# Single-residue variants of a nanobody designed against human Stonin-2

The starting design was a 120-residue nanobody (VHH) directed at human Stonin-2 (STON2), and it could not be placed on the target with confidence. All structures and binding effects described here were predicted by computation rather than measured.

Target sequence: EEEITVDVRDEFSGIVSKGDNQILQHHVLTRIHILSFLSGLAECRLGLNDILVKGNEIVLRQDIMPTTTTKWIKLHECRFHGCVDEDVFHNSRVILFNPLDACRFELMRFRTVFAEKTLPFTLRTATSVNGAEVEVQSWLRMSTGFSANRDPLTQVPCENVMIRYPVPSEWVKNFRRESVLGEKSLKAKVNRGASFGSTSVSGSEPVMRVTLGTAKYEHAFNSIVWRINRLPDKNSASGHPHCFFCHLELGSDREVPSRFANHVNVEFSMPTTSASKASVRSISVEDKTDVRKWVNYSAHYSYQVALGSIW

Starting nanobody: EVQLLESGGGEVQPGGSLRLSCAASGFTFSDHYISWYRQAPGKQREWVSIISEGGETQYAESVKGRFTISRDNAKNTLYLQMSSLRAEDTAVYYCARDSDYAEWDYFDYWGQGTLVTVKP

Here is the predicted structure of the unmutated complex.
């Protein structure tokens, strides 16, 4: 069977504010990959929701793809595979190409912007360093429209959420020396309503609690990592926070940092959606009428939550 | 500060030509999509033409073939070459810079406009 698959992947990166997670700066990089199984010389046209073609699309009814958005986007810094006729694009904004057969390849990439005003959730974080004591607390709240109160059949989840709290190398060294005597784990399971601010009576034993997911120290990231498989969870009502807490107490005569790291890293994926609302409006294959056409969307988010006055 | 200053408007006979200019400052001109809009007396503002950072262009159907948008990034200047002018083209013409954020079709900064009058 003859077929063509178009994969649209958005990569959001940026920096957000500490309290309300306002986007301070960001980039979206969109990559479009093609995998095709087409006989003969296949001349293809890809139609995106490019604002420069709005109102001037000439597309056969059979080539129209299902509508995913009413928005139109601006494409910046477009870069193309050699199979794309760049002169045609520059003259008419038509993406005309002859795909590599049976080989997945990147057709094009471009820079664009995040299409929404807010991210799916906010992460408020409070930190303190007081002598040899370090306390970190975070509250994760679903943004309006992303709570568990919505119909789960229409809601695109955040998957494999990873929140990384960098731990300075000084703390790891000192922490290991204190922990090695007991081989203590930073991993903890927290019941909601457990004693708040509870700390070990010894300076070598950390207290770490979460109300959703898991948290543990991960050497690959030099960070305490809070992992959540899926948001919203069944308990993620609007305004209902999911919490992380960590209290560390270091030895008195070690080199102690004056402050916690200046950011927290957030990473997650959203299947079946785009961050930019980039959308394939049409796919045509010249001189063929029975081609199976598939479009897949995904978005990956990786950003920093700024801490303190530095941001 | 972002500034857009249109010039080149005036009175012209039907079938005549005018060239509008828009001088831009306060931002990196070459990184932005820039558009022309117009507003006739008593009517809503309407889009006329747009040019991308790379020089790709598009036109409203009512002006296609008669108007040409261009940019000179070295001079931070946007142009609109108008020909075969009609009475219906009488309007105040504005240049506008694209939005930096989420409002994809929204242009967030406008000049003060330049008046084009086509005498019947």
């Amino acid at each position: 069977e003859e077929e063509i698959t178009v994969d649209v992947r958005d990569e959001f990166s940026g920096i957000v504010s500490k309290g309300d997670n306002q986007i301070l700066q960001h980039h979206v990089l969109t990559r479009i990959h093609i995998l095709s199984f087409l006989s003969g010389l296949a001349e293809c046209r890809l139609g995106l929701n490019d604002i420069l073609v709005k109102g001037n699309e000439i597309v056969l009814r059979q080539d129209i793809m299902p509508t995913t958005t009413t928005k139109w986007i601006k494409l910046h810094e477009c870069r193309f595979h050699g199979c794309v006729d760049e002169d045609v694009f520059h003259n008419s904004r038509v993406i005309l190409f002859n795909p590599l057969d049976a080989c997945r390849f990147e057709l094009m990439r471009f820079r664009t912007v995040f299409a929404e005003k807010t991210l799916p959730f906010t992460l408020r974080t409070a930190t303190s360093v007081n002598g040899a004591e370090v306390e970190v607390q975070s509250w994760l709240r679903m943004s309006t429209g992303f709570s568990a109160n919505r119909d789960p059949l229409t809601q695109v989840p955040c998957e494999n959420v990873m929140i990384r709290y960098p731990v300075p190398s000084e703390w790891v060294k000192n922490f290991r020396r204190e922990s090695v005597l007991g081989e203590k784990s930073l991993k903890a399971k927290v019941n909601r309503g457990a004693s708040f601010g509870s700390t070990s009576v010894s300076g070598s034993e950390p207290v770490m609690r979460v109300t959703l997911g898991t948290a543990k120290y991960e050497h690959a990231f030099n960070s305490i990592v809070w992992r959540i498989n899926r948001l919203p969870d069944k308990n993620s009502a609007s305004g209902h926070p999911h919490c992380f807490f960590c209290h560390l107490e270091l030895g008195s005569d070690r080199e102690v940092p004056s402050r916690f790291a200046n950011h927290v890293n957030v990473e997650f994926s959203m299947p079946t959606t785009s961050a930019s609302k980039a959308s394939v409006r049409s796919i045509s294959v010249e001189d063929k009428t029975d081609v199976r056409k598939w479009v897949n969307y995904s978005a990956h988010y990786s950003y920093q939550v700024a801490l303190g006055s530095i941001w | 500060e972002v500034q857009l200053l249109e010039s080149g408007g005036g009175e012209v006979q039907p079938g005549g030509s005018l060239r509008l200019s828009c001088a831009a400052s306060g931002f990196t001109f070459s990184d932005h999509y820039i558009s022309w809009y117009r507003q006739a007396p008593g009517k809503q503002r309407e889009w006329v033409s747009i040019i991308s950072e790379g020089g790709e262009t598009q036109y409203a159907e009512s002006v296609k073939g008669r108007f040409t948008i261009s940019r000179d990034n070295a001079k931070n200047t946007l142009y609109l070459q108008m020909s075969s002018l009609r009475a219906e083209d009488t309007a105040v013409y504005y240049c506008a810079r694209d939005s930096d954020y989420a409002e994809w079709d929204y242009f967030d900064y406008w000049g003060q406009g330049t008046l084009v009058t086509v005498k019947p």

Residues are numbered sequentially along each chain, without an antibody numbering scheme. Each candidate carried one change to the best design so far, termed the parent.

(1) In silico, Gln58 to Asp in CDR2 lowered affinity for the target. Neither the parent nor the candidate had a reliable binding orientation, so no contact could account for the loss. The starting design remained the parent.

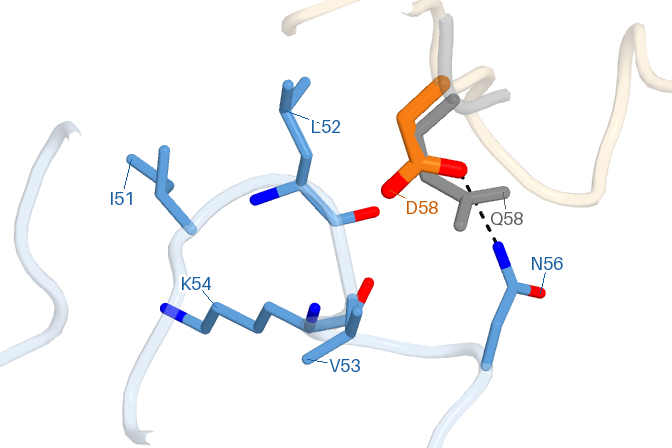
Gln58 to Asp, with the old side chain in gray, the new one in orange, and target residues Ile51, Leu52, Val53, Lys54 and Asn56 in blue. Only one of the repeated predictions is pictured each time, with dashes for its possible hydrogen bonds; some don't hold up in repeat predictions, and the text doesn't count them.

(2) The binding prediction for Gln58 to Asn was a large gain. The nanobody now took up a defined position, in which Asn58 hydrogen-bonded to the backbone of target Ile51 and Lys54, lay against target Leu52, and formed another hydrogen bond with target Asn56. Asparagine is one methylene shorter than glutamine and, unlike the similarly sized aspartate, can donate hydrogen bonds from its side chain. A short, neutral amide therefore appeared to suit this helix and its adjoining loop. The candidate became the parent.

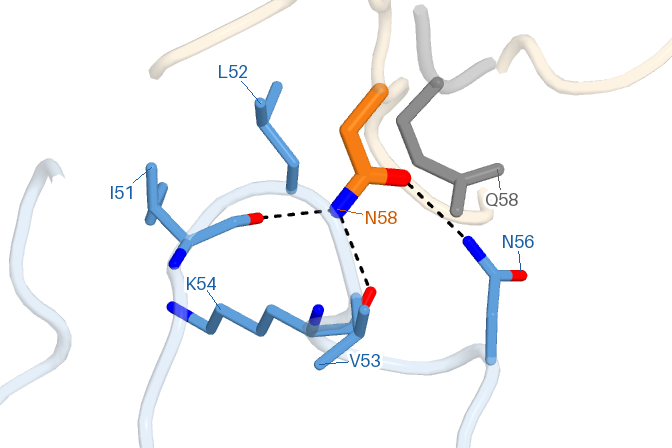
Gln58 to Asn, beside target Ile51, Leu52, Val53, Lys54 and Asn56.

(3) For Glu56 to Gln in CDR2, predicted affinity was similar to that of the parent. The glutamate had formed a salt bridge with target Arg93, whereas the glutamine hydrogen-bonded to that arginine and also touched target His90. Elsewhere, a salt bridge from binder Glu103 to target Lys71 appeared, and one from binder Asp98 to target Lys74 was lost. At this side-chain length, a neutral polar group seemed able to stand in for the charge. Glu56 was retained.

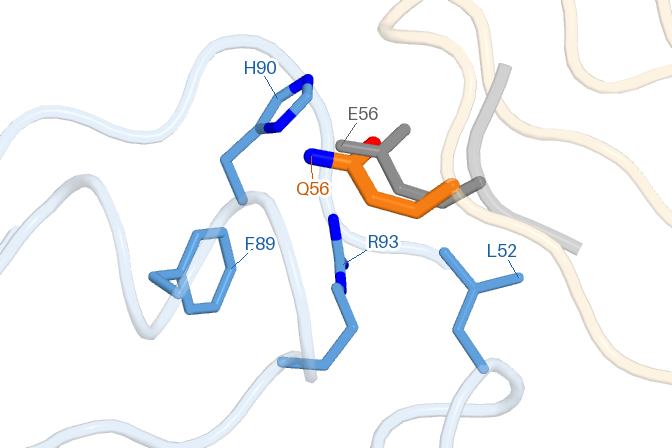
Glu56 to Gln, with target Leu52, Phe89, His90 and Arg93.

(4) In the model, Tyr106 to Gln in CDR3 left affinity essentially unaltered. The tyrosine had only grazed target Lys74, and the new residue made a backbone hydrogen bond with it. Target His76 exchanged its hydrogen-bond partner, binder Glu53, for binder Asp98, which lost its salt bridge to target Lys74. These and other rearrangements may have offset one another. The change was not kept.

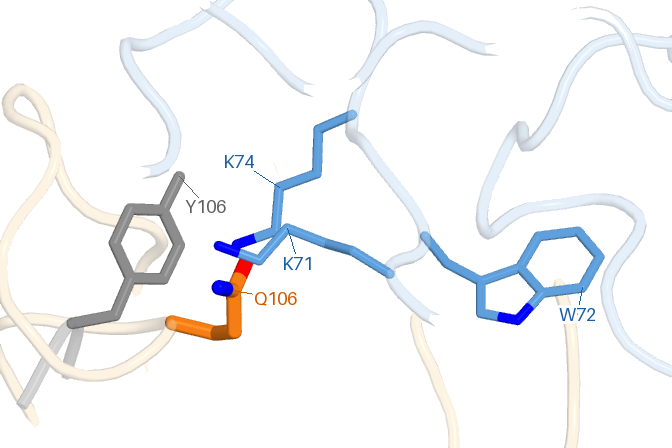
Tyr106 to Gln, with target Lys71, Trp72 and Lys74.

(5) The computed result for Glu56 to Phe was a loss in binding strength. The ring rested against target Leu52, Asn91, Ser92 and Arg93, a broader surface than the glutamate had covered, but could form neither a salt bridge nor a conventional hydrogen bond with the arginine. Since glutamine had been tolerated, the missing polar group or the added bulk was a likelier cause than the missing charge alone. The parent was unchanged.

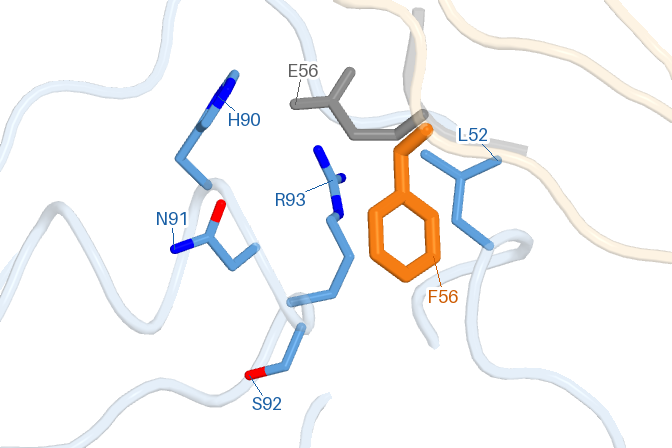
Glu56 to Phe, among target Leu52, His90, Asn91, Ser92 and Arg93.

(6) With Asp100 to Thr in CDR3, predicted affinity was far lower than the parent's. The aspartate had made only marginal contact with target His26 and Val113, yet the threonine candidate could no longer be positioned reliably. Such light contacts did not explain so large an effect. The aspartate may have supported the shape of CDR3, or the branched threonine may have disturbed it. Asp100 was retained.

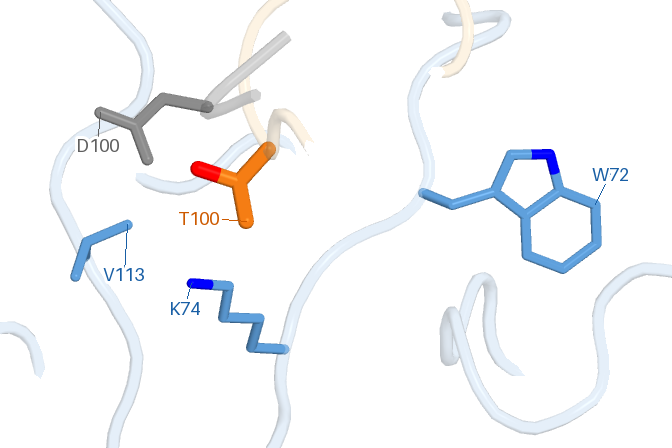
Asp100 to Thr, with the parent superposed on the candidate's pose, near target Trp72, Lys74 and Val113.

(7) In silico, Glu56 to Asp raised affinity for the target. The shorter acid preserved the salt bridge and packing with target Arg93, and added both packing and a hydrogen bond with target His90. Glutamine had touched this histidine without hydrogen-bonding to it and had brought no benefit. The advantage thus plausibly came from a compact carboxylate making polar interactions with both target residues. This candidate became the parent.

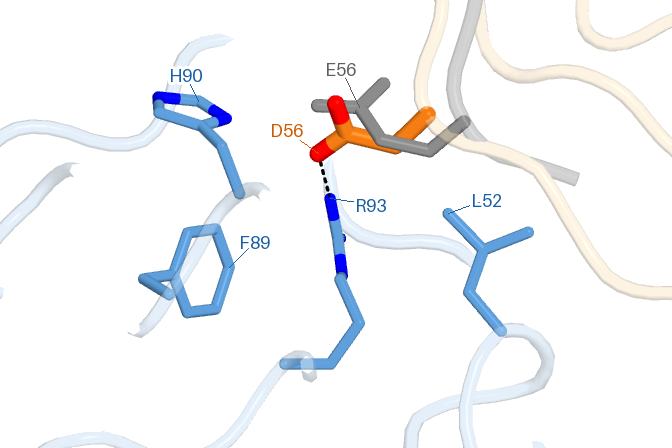
Glu56 to Asp, with target Leu52, Phe89, His90 and Arg93.

(8) The binding prediction for Asp56 to Tyr was a loss. Like phenylalanine, tyrosine spread over target Leu52, Asn91, Ser92 and Arg93. It hydrogen-bonded to the backbone of target Ser92 but gave up the aspartate's salt bridge and histidine contacts. The nanobody also shifted, and binder Glu53 lost its hydrogen bond to target His76. Together, the aromatic candidates suggested that wider packing was a poor substitute for polar bonds to the target side chains here. Asp56 was retained.

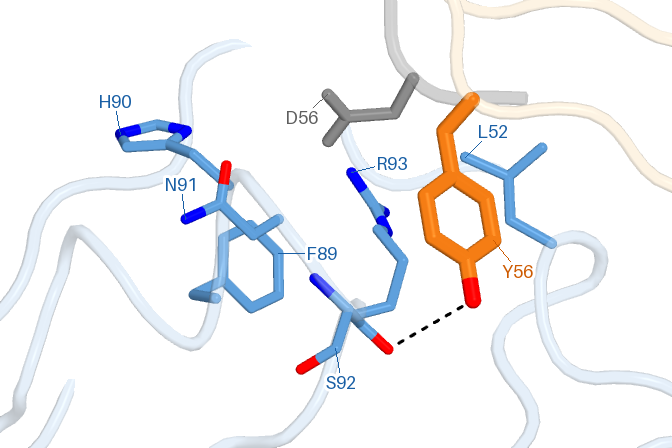
Asp56 to Tyr, with target Leu52 and the stretch from Phe89 to Arg93.

(9) For Ala102 to Ser in CDR3, computed affinity was close to the parent's. The alanine had brushed target Val113, Phe114 and Ala115, and the serine made similarly faint contact with target Lys74. Binder Ser99 and Glu103 gained backbone hydrogen bonds to the target, but the new hydroxyl found no partner there, which may explain the neutral result. The change was set aside.

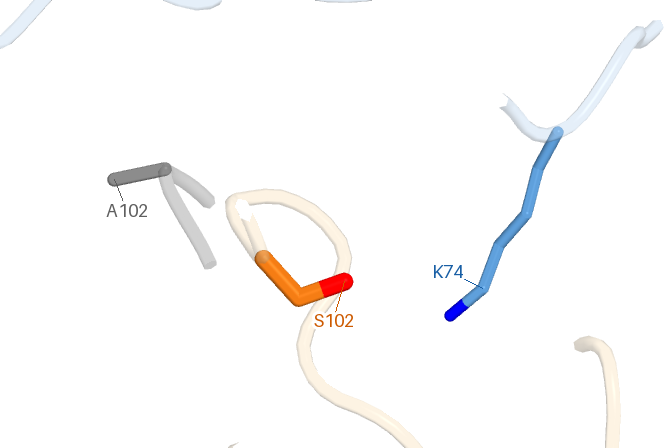
Ala102 to Ser, with the parent superposed on the candidate's pose, near target Lys74.

(10) In the model, Ala102 to Pro increased affinity. Where alanine had scarcely reached the surface, the proline ring packed against target Lys71 and Ala115. Binder Asp100 gained a hydrogen bond to target His76 and packing on target Val113. Target Lys74 gained a backbone hydrogen bond with binder Ser99, as it had in the serine candidate, and lost its salt bridge with binder Asp98. Proline restricts the backbone and may have held CDR3 in a favorable shape while adding nonpolar contact. The change was carried forward.

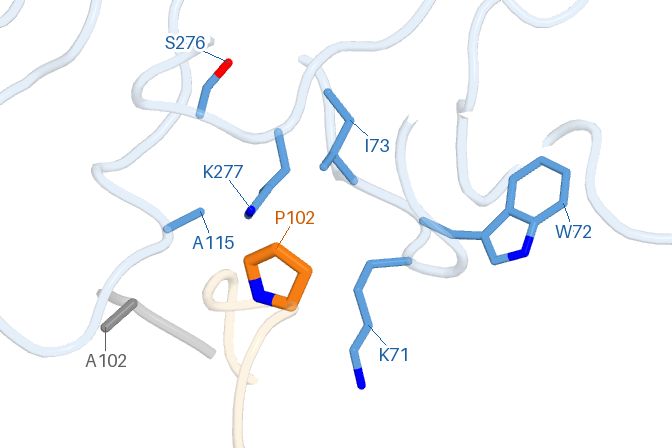
Ala102 to Pro, with the parent superposed on the candidate's pose, near target Lys71, Trp72, Ile73, Ala115, Ser276 and Lys277.

(11) The computed result for Asp31 to Ser in CDR1 was no appreciable change in binding. Both side chains only skimmed target His76, consistent with a peripheral position. Binder Tyr33 lost contact with target Ile51 at no evident cost. The parent was kept.

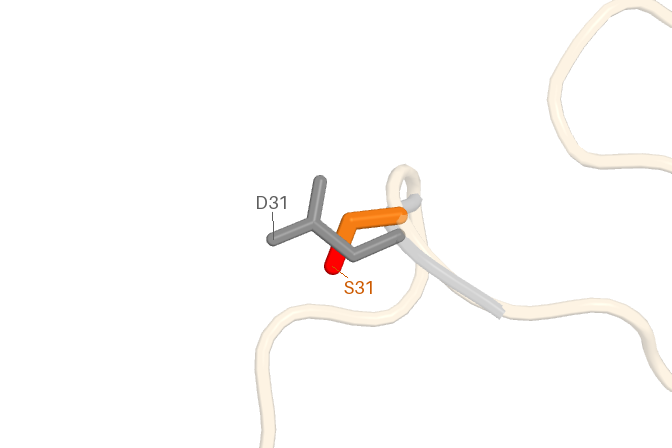
Asp31 to Ser, with no target residue near enough to be drawn.

(12) With Tyr33 to Trp in CDR1, predicted affinity fell far below the parent's. The tyrosine had nestled among target Ile51, Leu52, Lys74, Leu75 and His76 and hydrogen-bonded to the backbone of that Leu75. Tryptophan kept most of these neighbors but lost target Leu75, bonding to target His76 instead. Binder Glu53 lost its own bond to that histidine, and binder Tyr101 came away from target His26 and Val113. New salt bridges from binder Asp98 and Asp100 did not compensate. The larger indole probably fitted poorly in a site suited to a phenol, and Tyr33 was retained.

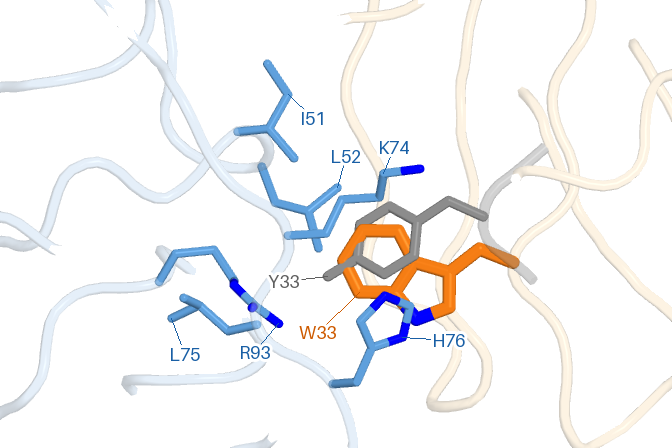
Tyr33 to Trp, among target Ile51, Leu52, Lys74, Leu75, His76 and Arg93.

(13) In silico, Asn58 to Lys reduced affinity. Lysine still hydrogen-bonded to the backbone of target Ile51 and Lys54 and lay against target Leu52. It lacked the bonds that asparagine made in this parent to the target's Leu52 backbone and Asn56, and binder Lys64 also lost its bond to target Asn56. A long side chain that only donates hydrogen bonds apparently could not reproduce the short amide's network. The change was not kept.

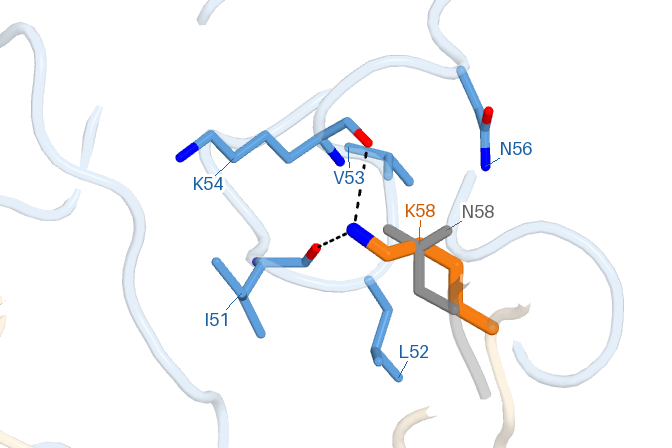
Asn58 to Lys, beside target Ile51, Leu52, Val53, Lys54 and Asn56.

(14) The binding prediction for Trp104 to Asn in CDR3 was essentially no change. The tryptophan had no persistent target contact, and the asparagine just reached target Lys74, suggesting that the large ring contributed little directly. Packing of binder Tyr101 on target His26 and of binder Pro102 on target Lys71 was lost without a clear penalty. The parent was retained.

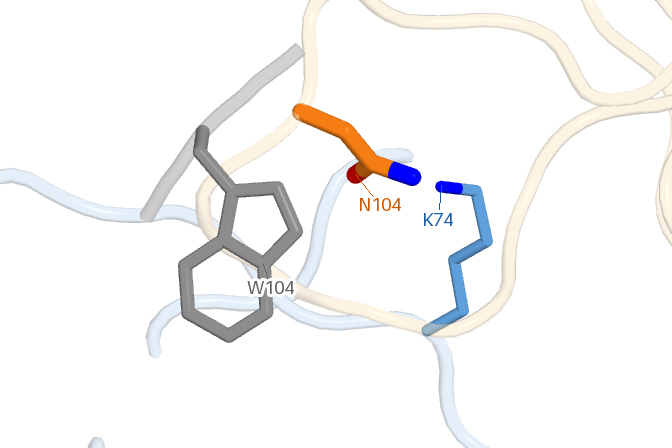
Trp104 to Asn, with the parent superposed on the candidate's pose, near target Lys74.

The best design overall was candidate 10, which combined Gln58 to Asn, Glu56 to Asp and Ala102 to Pro. Its predicted binding was far better than that of the starting design, and its interface was modelled with moderate confidence.

Final nanobody: EVQLLESGGGEVQPGGSLRLSCAASGFTFSDHYISWYRQAPGKQREWVSIISEGGDTNYAESVKGRFTISRDNAKNTLYLQMSSLRAEDTAVYYCARDSDYPEWDYFDYWGQGTLVTVKP

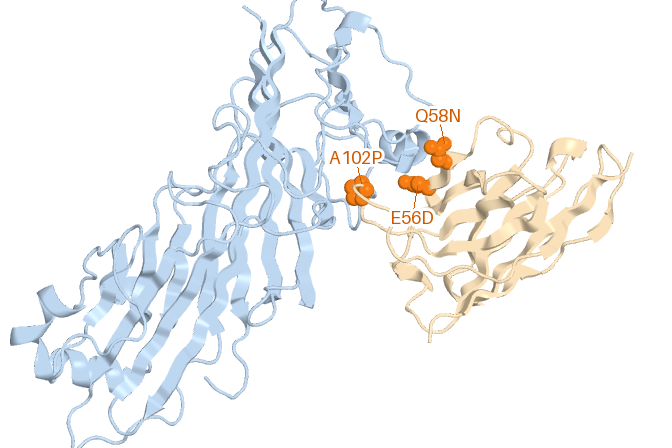
The final complex, with the target in pale blue, the nanobody in pale orange, and side chains that differ from the start as orange spheres.

For this target, the predictions favored short polar side chains in CDR2: asparagine at binder position 58, bonding to the target backbone at Ile51, Leu52 and Lys54 and to target Asn56, and aspartate at binder position 56, engaging target His90 and Arg93. In CDR1 they favored tyrosine at position 33, packed between the target's Ile51–Leu52 and Lys74–His76 segments with a hydrogen bond to the backbone. In CDR3 they favored aspartate at 100, beside target His76 and Val113, and proline at 102, against target Lys71 and Ala115. Binder positions 31, 104 and 106 tolerated the one change tried at each. The predictions argued against aspartate, glutamine or lysine at binder position 58 and aromatic rings at 56, and strongly against tryptophan at 33 and threonine at 100. Well-placed polar groups generally appeared to matter more than added bulk.